Designing a nanobody against a bacterial cupin domain-containing protein

The target, a cupin domain-containing protein from bacteria, has this sequence: MGEWANVVSEKNVPMRHTPWGGEIHWLTFPAVTDSPYLTSGILKIYPGQGHEPHIHQDSEEIILILEGTGIHRYILEDGAEKAFEVNPGDVLWMDRGQLHSTGNYSNGILKVFVVYTHRDIEPL

The starting binder, a nanobody of 126 residues, has this one: QVQLVESGGGLVQAGGSLRLSCAVSGRTDDVLVTGWFRQAPGKEREFVAGITRLAGATYVADSAKGRFTISRDNAKNSVYLQMDSLKPEDTALYYCAAIAADSPFGSGLYGAFDYWGQGTQVTVSS

Folding the sequences together gives this model.
Amino acid sequence: MGEWANVVSEKNVPMRHTPWGGEIHWLTFPAVTDSPYLTSGILKIYPGQGHEPHIHQDSEEIILILEGTGIHRYILEDGAEKAFEVNPGDVLWMDRGQLHSTGNYSNGILKVFVVYTHRDIEPL
Amino acid sequence: QVQLVESGGGLVQAGGSLRLSCAVSGRTDDVLVTGWFRQAPGKEREFVAGITRLAGATYVADSAKGRFTISRDNAKNSVYLQMDSLKPEDTALYYCAAIAADSPFGSGLYGAFDYWGQGTQVTVSS
């Protein structure tokens, strides 16, 4: 680990395993950068895996699809369930407290860039 | 709201090939994944293969890898399962199934299929 920098490379930060079988490299994160407001990372979701439906009570989330194909699901305020196929170049936005999930429905890796409007989201 | 009709089943000798078709109708824009399941007598229904509507990304079960290929023709609202090197163990009722935008949250890759066809029989003789 060097000094804090404005440029962070995935290869220079530790990989973490997610509880549901993915890989994450935290990029803007207290151990790597000193952002008071943001956490970001590169997440790789293995074939047939995905995060179970969940919320982030205190954070919005943006996901940019970098590689692969997924199915993204969320629930609207009126209880309506929505789902979309998502592909490279798509950007997903989730509000605070919004139930959502993203799963990999392919034989390849689903690679995404995630941003949370919260310092240090990892324990959640 | 989404209807699925299978065709192409039949009797084939071991080592042979068969192509199943699934015609998708109704609110076809709402379909996210179309796939194939099969059920042999006395066994539970099992996933075979699936394909996404927009990108055509495929997921194929280990038992079918290398032998079965799933494809689609969105202009015809159809999904196909090409089955090669067929074995007697492949004998089953094959169902087309779909995940749609209004399908409930399911756990795992296969839990959200809630639209189903009536099935087409595939029989592989030794």
């Amino acid at each position: 680990m060097g000094e804090w920098a404005n440029v962070v490379s995935e290869k220079n930060v530790p990989m973490r395993h997610t509880p549901w079988g993915g890989e994450i490299h935290w990029l803007t994160f207290p151990a790597v950068t000193d952002s008071p407001y943001l956490t970001s990372g590169i997440l790789k979701i293995y074939p047939g895996q995905g995060h179970e439906p969940h919320i982030h009570q205190d954070s919005e989330e943006i996901i940019l699809i970098l590689e692969g194909t997924g199915i993204h699901r969320y629930i609207l305020e009126d209880g309506a369930e929505k789902a979309f196929e998502v592909n490279p170049g798509d950007v997903l936005w989730m509000d605070r407290g919004q139930l959502h999930s993203t799963g990999n429905y392919s034989n390849g890796i689903l690679k995404v860039f995630v941003v949370y409007t919260h310092r240090d989201i990892e324990p959640l | 709201q989404v209807q699925l009709v299978e065709s192409g089943g039949g009797l084939v000798q071991a080592g042979g090939s068969l192509r199943l078709s699934c015609a998708v109708s109704g609110r076809t824009d709402d379909v996210l994944v179309t796939g194939w399941f099969r059920q042999a007598p006395g066994k539970e229904r099992e996933f075979v293969a699936g394909i996404t509507r927009l990108a055509g990304a495929t997921y194929v079960a280990d038992s079918a890898k290398g032998r079965f290929t799933i494809s689609r023709d969105n202009a015809k609202n159809s999904v196909y399962l090409q089955m090669d090197s067929l074995k007697p163990e492949d004998t089953a009722l094959y169902y087309c199934a779909a995940i749609a935008a209004d399908s409930p949250f399911g756990s795992g890759l296969y839990g959200a299929f809630d639209y189903w066809g009536q099935g087409t029989q595939v029989t592989v003789s030794s």

The site on the target combines strand residues, including I71, R73 and E81 through E85, with loop residues such as P47, G48, T69 and N104 through N107. The binder's CDR1 lies against target I71, its CDR2 runs from target E85 to N107, and its CDR3 reaches target R73 and Y105. Numbering is sequential along each chain.

Every structure here, and every gain, loss or tie, is computed rather than measured. Each mutant is built from and compared with the working design, the best so far. Replacements are always in the binder.

Q: What does L32->Y do in CDR1?

A: Predicted binding is weaker. L32 rests against target I71, A83 and F84, whereas the tyrosine mutant cannot be placed reliably. A large ring with a hydroxyl may fit this nonpolar patch poorly, so leucine stays.

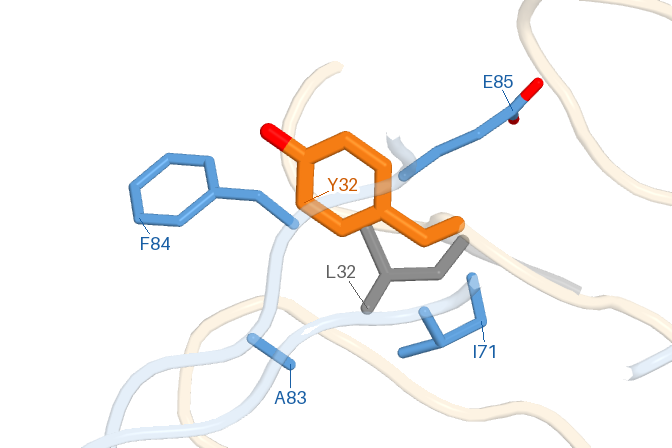
L32->Y is shown near target I71, A83, F84 and E85, with the old side chain gray, the new one orange and target residues blue. Throughout, dashed lines are the polar contacts of just the one model drawn; a bond that most other predictions lack is treated as absent in the text.

Q: What about V33->T + R53->L + S103->T, spread over all three CDRs?

A: This mutant is predicted to bind worse and is dropped. V33 originally contacts target I71, the R53 backbone hydrogen-bonds to target E85, and S103 only grazes target R73 and E81. The new pose is uncertain, and no single replacement can be blamed.

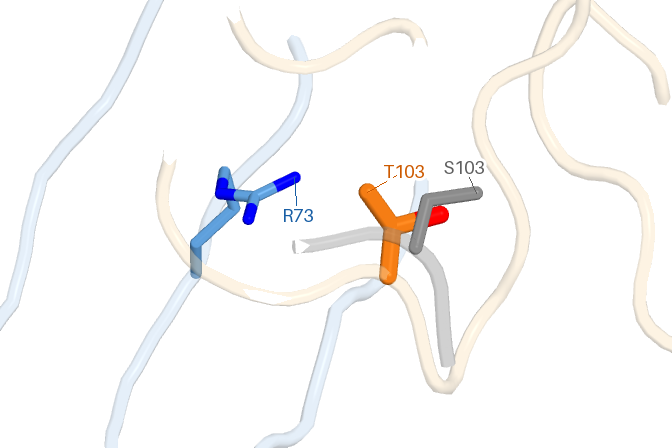
S103->T is shown beside target R73.

Q: How does A55->Q fare in CDR2?

A: Predicted binding is about the same. Glutamine keeps alanine's backbone hydrogen bond to target E85 and adds contact with target N87. The longer polar side chain seems tolerated without being useful, and A55 remains.

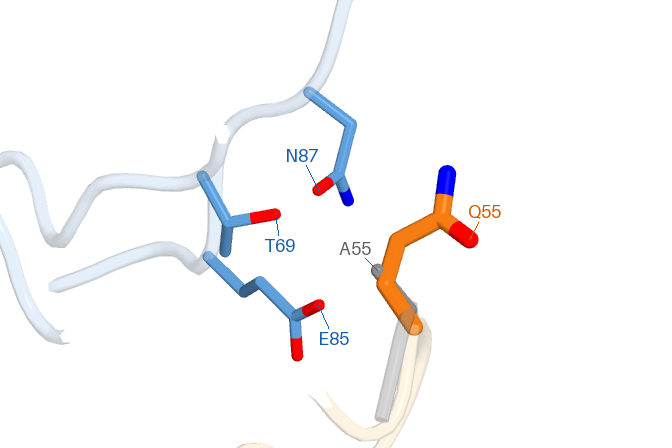
A55->Q is shown with target T69, E85 and N87.

Q: And next door, L54->R?

A: It is expected neither to help nor to hurt, so L54 stays. Arginine preserves the contact and backbone hydrogen bond with target E85, adding a hydrogen bond to that residue's backbone and a salt bridge with target D90. The cost of pulling charged groups away from water may cancel the gain.

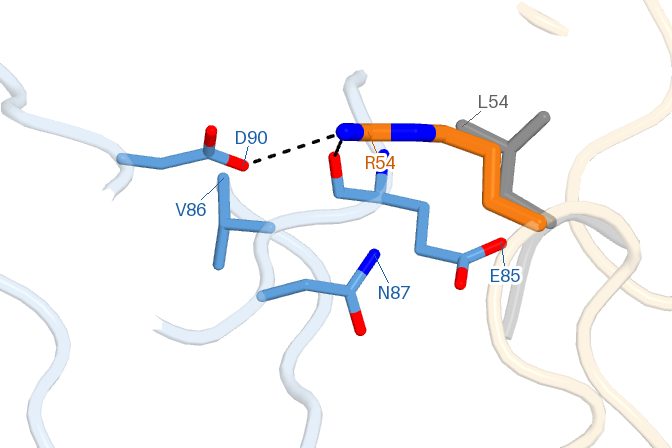
L54->R is shown with target E85, V86, N87 and D90.

Q: What follows from T52->N + G56->S + Y59->F, all in CDR2?

A: Predicted binding is far weaker, and the mutant is set aside. Beforehand, T52 touches target T69 and hydrogen-bonds to target E85, G56 brushes that glutamate, and Y59 lies against target P47, S106 and N107. No dependable pose remains to show which replacement matters.

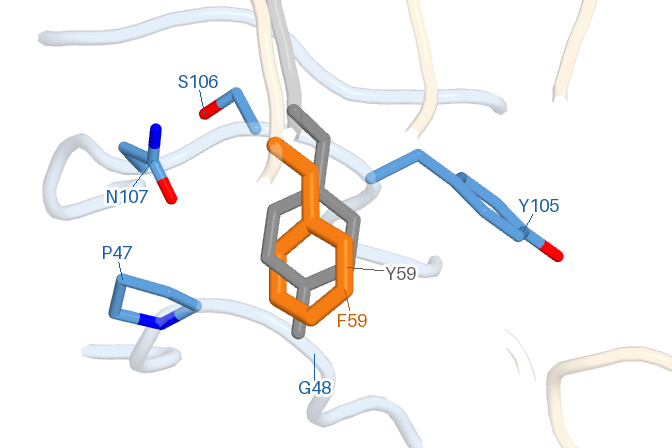
Y59->F is shown with target P47, G48, Y105, S106 and N107.

Q: What happens with I99->Y in CDR3?

A: The prediction hardly moves. Isoleucine touches target Y105, while tyrosine instead meets target I71 and R73 and hydrogen-bonds to the arginine. This looks like an even trade, and I99 is kept.

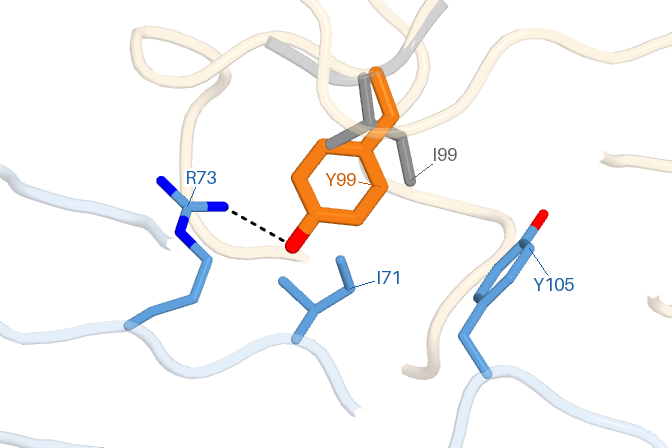
I99->Y is shown with target I71, R73 and Y105.

Q: Further along CDR3, what does A101->V do?

A: Predicted binding is essentially unchanged, so the working design is too. Alanine skims target E81, K82 and A83, and valine makes a backbone-to-backbone hydrogen bond with target A83. Such a bond needs no particular side chain, which may be why the added bulk earns nothing.

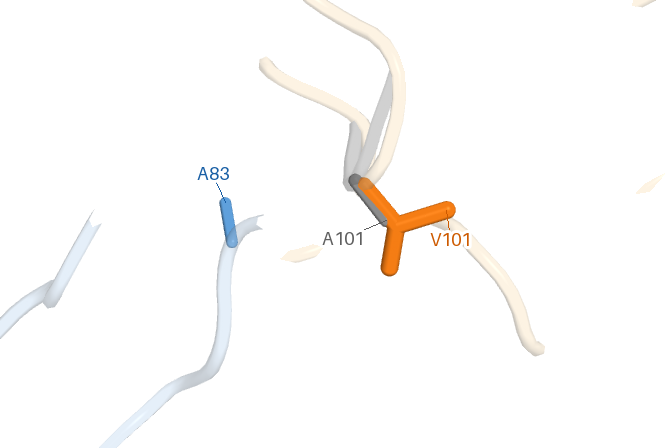
A101->V is shown beside target A83.

Q: How does L32->R + G108->L + L109->M compare?

A: The combination is expected to hurt badly and is discarded. L32 covers the nonpolar patch at target I71, G108 lies just within reach of target Y105, and L109 contacts target G48 and Y105. The mutant's placement is unreliable. Charge on that patch is a plausible problem, but either CDR3 replacement could contribute.

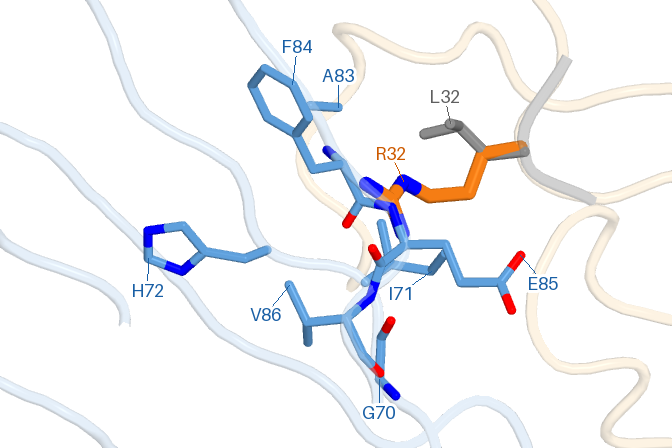
L32->R is overlaid on the earlier design's pose, with target G70, I71, H72, A83, F84, E85 and V86.

Q: What is the effect of P104->V in CDR3?

A: This mutant is predicted to bind about as well, and P104 is retained. Proline has only glancing contact with target R73 and E81, whereas valine settles against the glutamate. Apparently neither the rigid ring nor the closer contact is decisive.

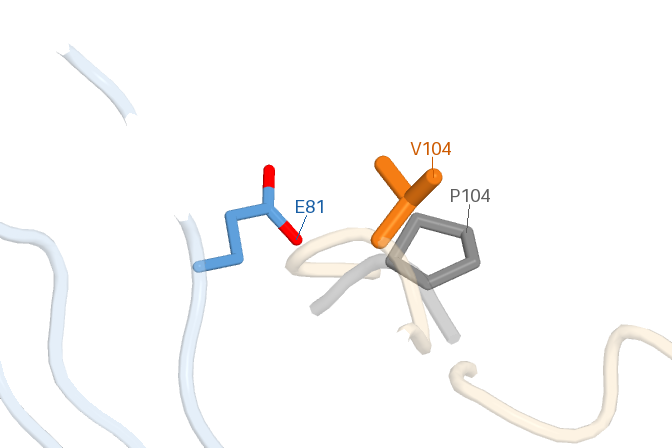
P104->V is shown beside target E81.

Q: Back in CDR2, what about L54->Y?

A: Predicted binding stays level, and leucine is kept. Tyrosine maintains the contact and backbone hydrogen bond with target E85, although binder T52 loses its hold on that residue. Together with the arginine result, this suggests that position 54 works largely through its backbone.

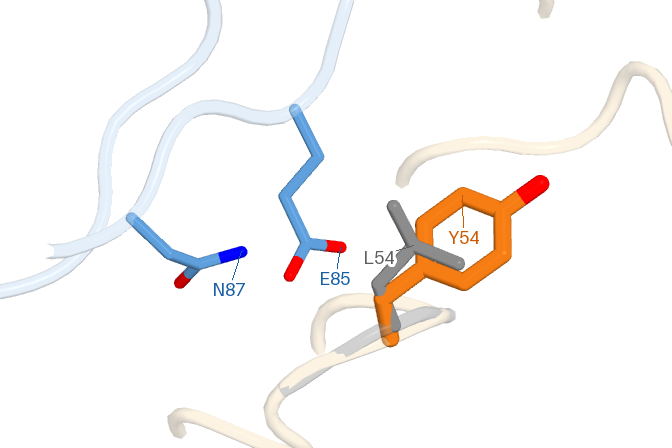
L54->Y is shown with target E85 and N87.

Q: What comes of L32->A + R53->A + I99->H?

A: It is predicted to bind much worse and goes no further. The original residues meet target I71, A83 and F84 through L32, target E85 through the R53 backbone, and target Y105 through I99. Lost nonpolar surface could be responsible, but an uncertain pose and simultaneous replacements leave the cause open.

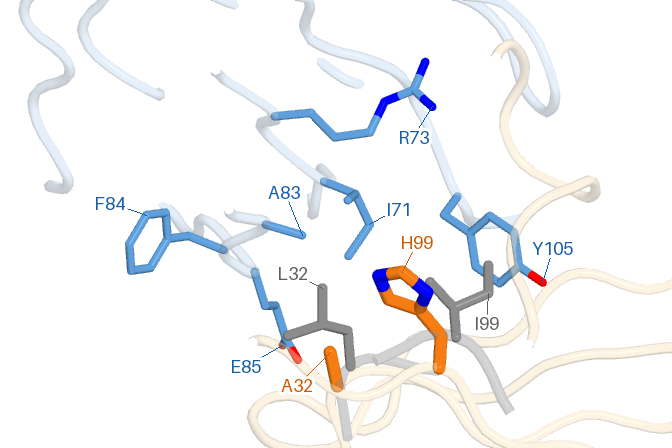
L32->A and I99->H are shown with target I71, R73, A83, F84, E85 and Y105.

Q: And T52->D + Y59->E + S107->E?

A: Predicted binding is much weaker, so none is adopted. T52 bonds to target E85, Y59 leans on the loop around target S106, and binder S107 has no lasting contact. The mutant has no trustworthy pose. Added negative charge may be repelled, particularly by target E85, though no replacement is tested separately.

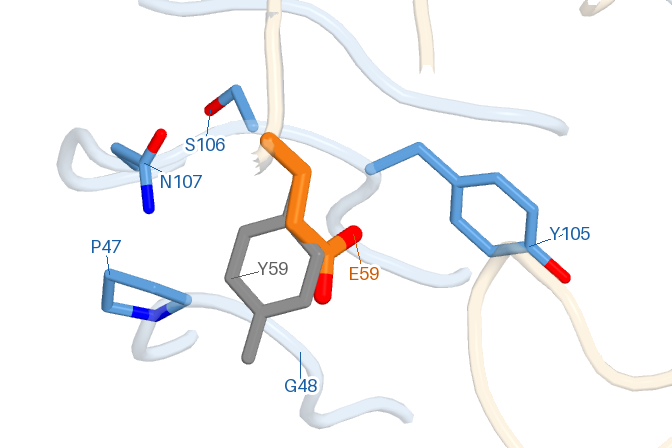
Y59->E is overlaid on the earlier design's pose, with target P47, G48, Y105, S106 and N107.

Q: What does Y59->I do on its own?

A: Predicted binding is stronger, and this becomes the working design. Tyrosine contacts target P47, S106 and N107, whereas isoleucine contacts target Y105 and S106. Binder A57 also reaches target S106, and binder T58 gains hydrogen bonding to target N107 as binder V60 loses it. A compact, branched side chain may let CDR2 sit better against this loop.

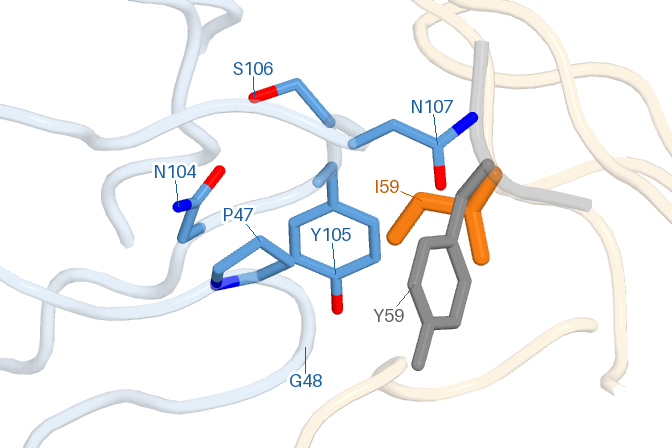
Y59->I is shown with target P47, G48, N104, Y105, S106 and N107.

Q: With I59 in place, how does V33->I fare?

A: It is expected to help, and it is carried forward. Valine by now touches both target I71 and Y105, and isoleucine does likewise, perhaps filling the space more fully with its extra carbon. Elsewhere, binder T52 reaches target Y105, and the backbones of binder F105 and G108 bond to target R73. Binder T58 gives up some bonding to target N107, and binder I99 leaves target Y105.

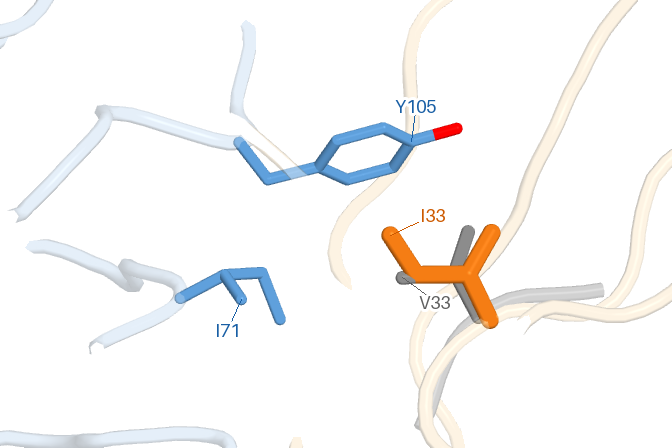
V33->I is shown with target I71 and Y105.

Q: At the same position, what about I33->N?

A: Predicted binding is far weaker, so I33 stays. Isoleucine sits against target I71 and Y105, but the asparagine mutant finds no convincing pose. The two side chains are similar in size, which suggests that this spot needs nonpolar surface. The earlier mutant containing T33 is consistent with that reading.

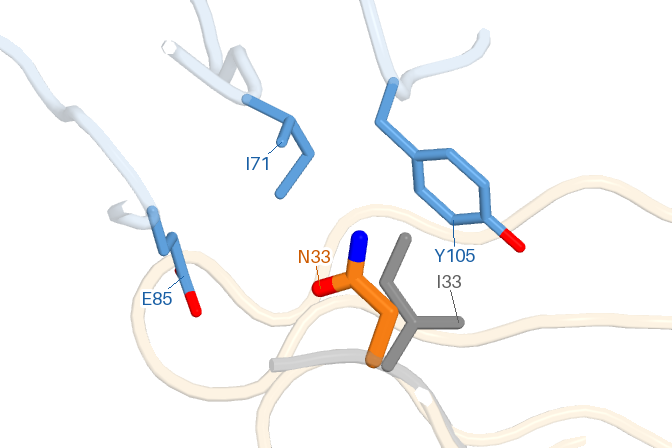
I33->N is overlaid on the earlier design's pose, with target I71, E85 and Y105.

Q: What results from G50->S + L54->K + F105->E?

A: The set is expected to hurt greatly and is rejected. Position 50 loses its faint contact with target Y105, while K54 holds target E85 as leucine does. Binder F105 nestles among target P53, R73, Y74, I75, E81, L99 and H100, but glutamate there makes no stable contact. Losing the ring is the likeliest cause, though it is not isolated, and a new salt bridge from binder D102 to target K82 does not make up the difference.

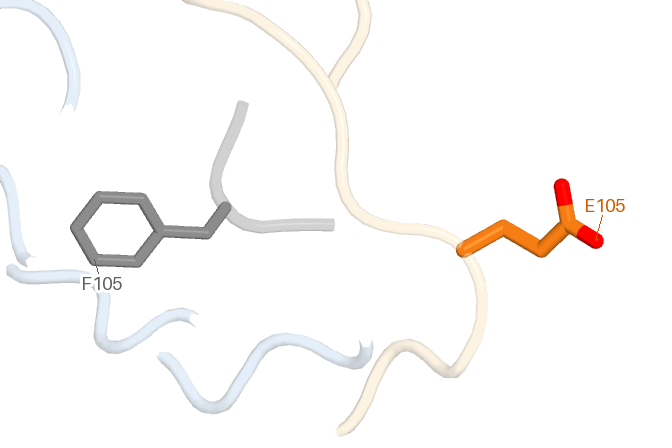
F105->E is shown with the old binder overlaid on the new pose, and no target residue is near enough to be drawn.

Q: How does A55->L compare in CDR2?

A: This mutant is predicted to bind far worse, and alanine remains. The A55 backbone bonds to target E85, but with leucine the complex cannot be modelled with confidence. Since glutamine is tolerated, size alone is an unlikely reason. Leucine's branching or greasiness may suit these polar surroundings poorly, though the contacts do not settle it.

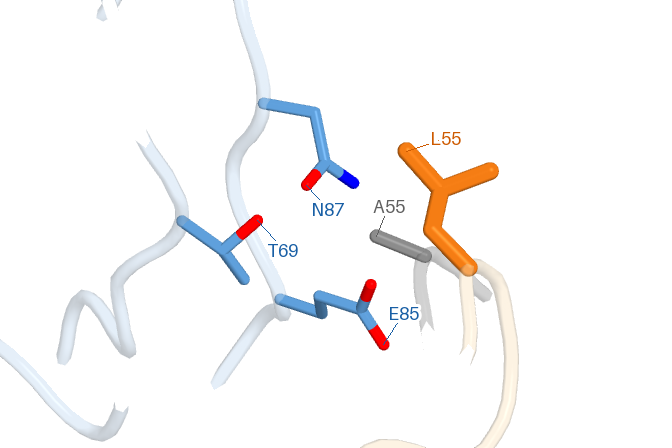
A55->L is shown with target T69, E85 and N87.

Q: What does L32->V + A112->N + D114->G do?

A: Predicted binding is stronger, and all three are kept. V32 retains leucine's contacts with target I71, A83 and F84 and adds target E85. N112 hydrogen-bonds to target R73 and Y105, where alanine has no regular partner, and position 114 has no persistent contact before or after. Binder T58 and V60 regain backbone bonds to target N107, and binder I99 returns to target Y105, while a few contacts go, including the bond from binder F105 to target R73. Both V32 and N112 are plausible contributors, but the credit cannot be divided.

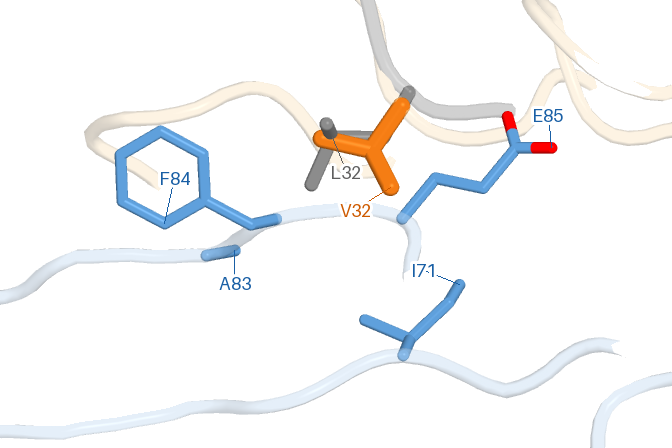
L32->V is shown with target I71, A83, F84 and E85.

The best design overall carries L32->V + V33->I + Y59->I + A112->N + D114->G. It is predicted to bind far better than the starting nanobody, and its interface is modelled with confidence.

Its sequence is: QVQLVESGGGLVQAGGSLRLSCAVSGRTDDVVITGWFRQAPGKEREFVAGITRLAGATIVADSAKGRFTISRDNAKNSVYLQMDSLKPEDTALYYCAAIAADSPFGSGLYGNFGYWGQGTQVTVSS

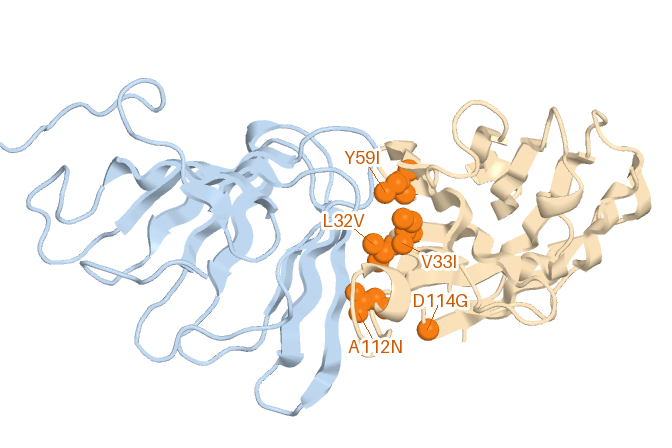
The whole final complex is shown with the target pale blue, the binder pale orange and the side chains that differ from the start as orange spheres.

What, then, does this target want from a binder? The predictions favor moderately sized aliphatic side chains at three binder positions: valine or leucine at 32, over target I71, A83 and F84; isoleucine at 33, against target I71 and Y105; and isoleucine at 59, against target Y105 and S106. The best model also keeps the ring of binder F105 among the residues around target R73 and I75, and binder L109 against target Y105.

Around these nonpolar contacts, the predictions favor hydrogen bonds: binder T52 and the backbone of 53 through 55 to target E85, the backbone of binder 58 and 60 to target N107, and possibly binder N112 to target R73 and Y105. Binder positions 54, 99, 101 and 104 accept the single replacements tried, but their new contacts bring no predicted gain.

The clearest things to avoid in the binder are tyrosine at 32, asparagine at 33 and leucine at 55. Charged side chains at 32, 52, 59 and 105 also look unfavorable, although that evidence comes only from combined replacements.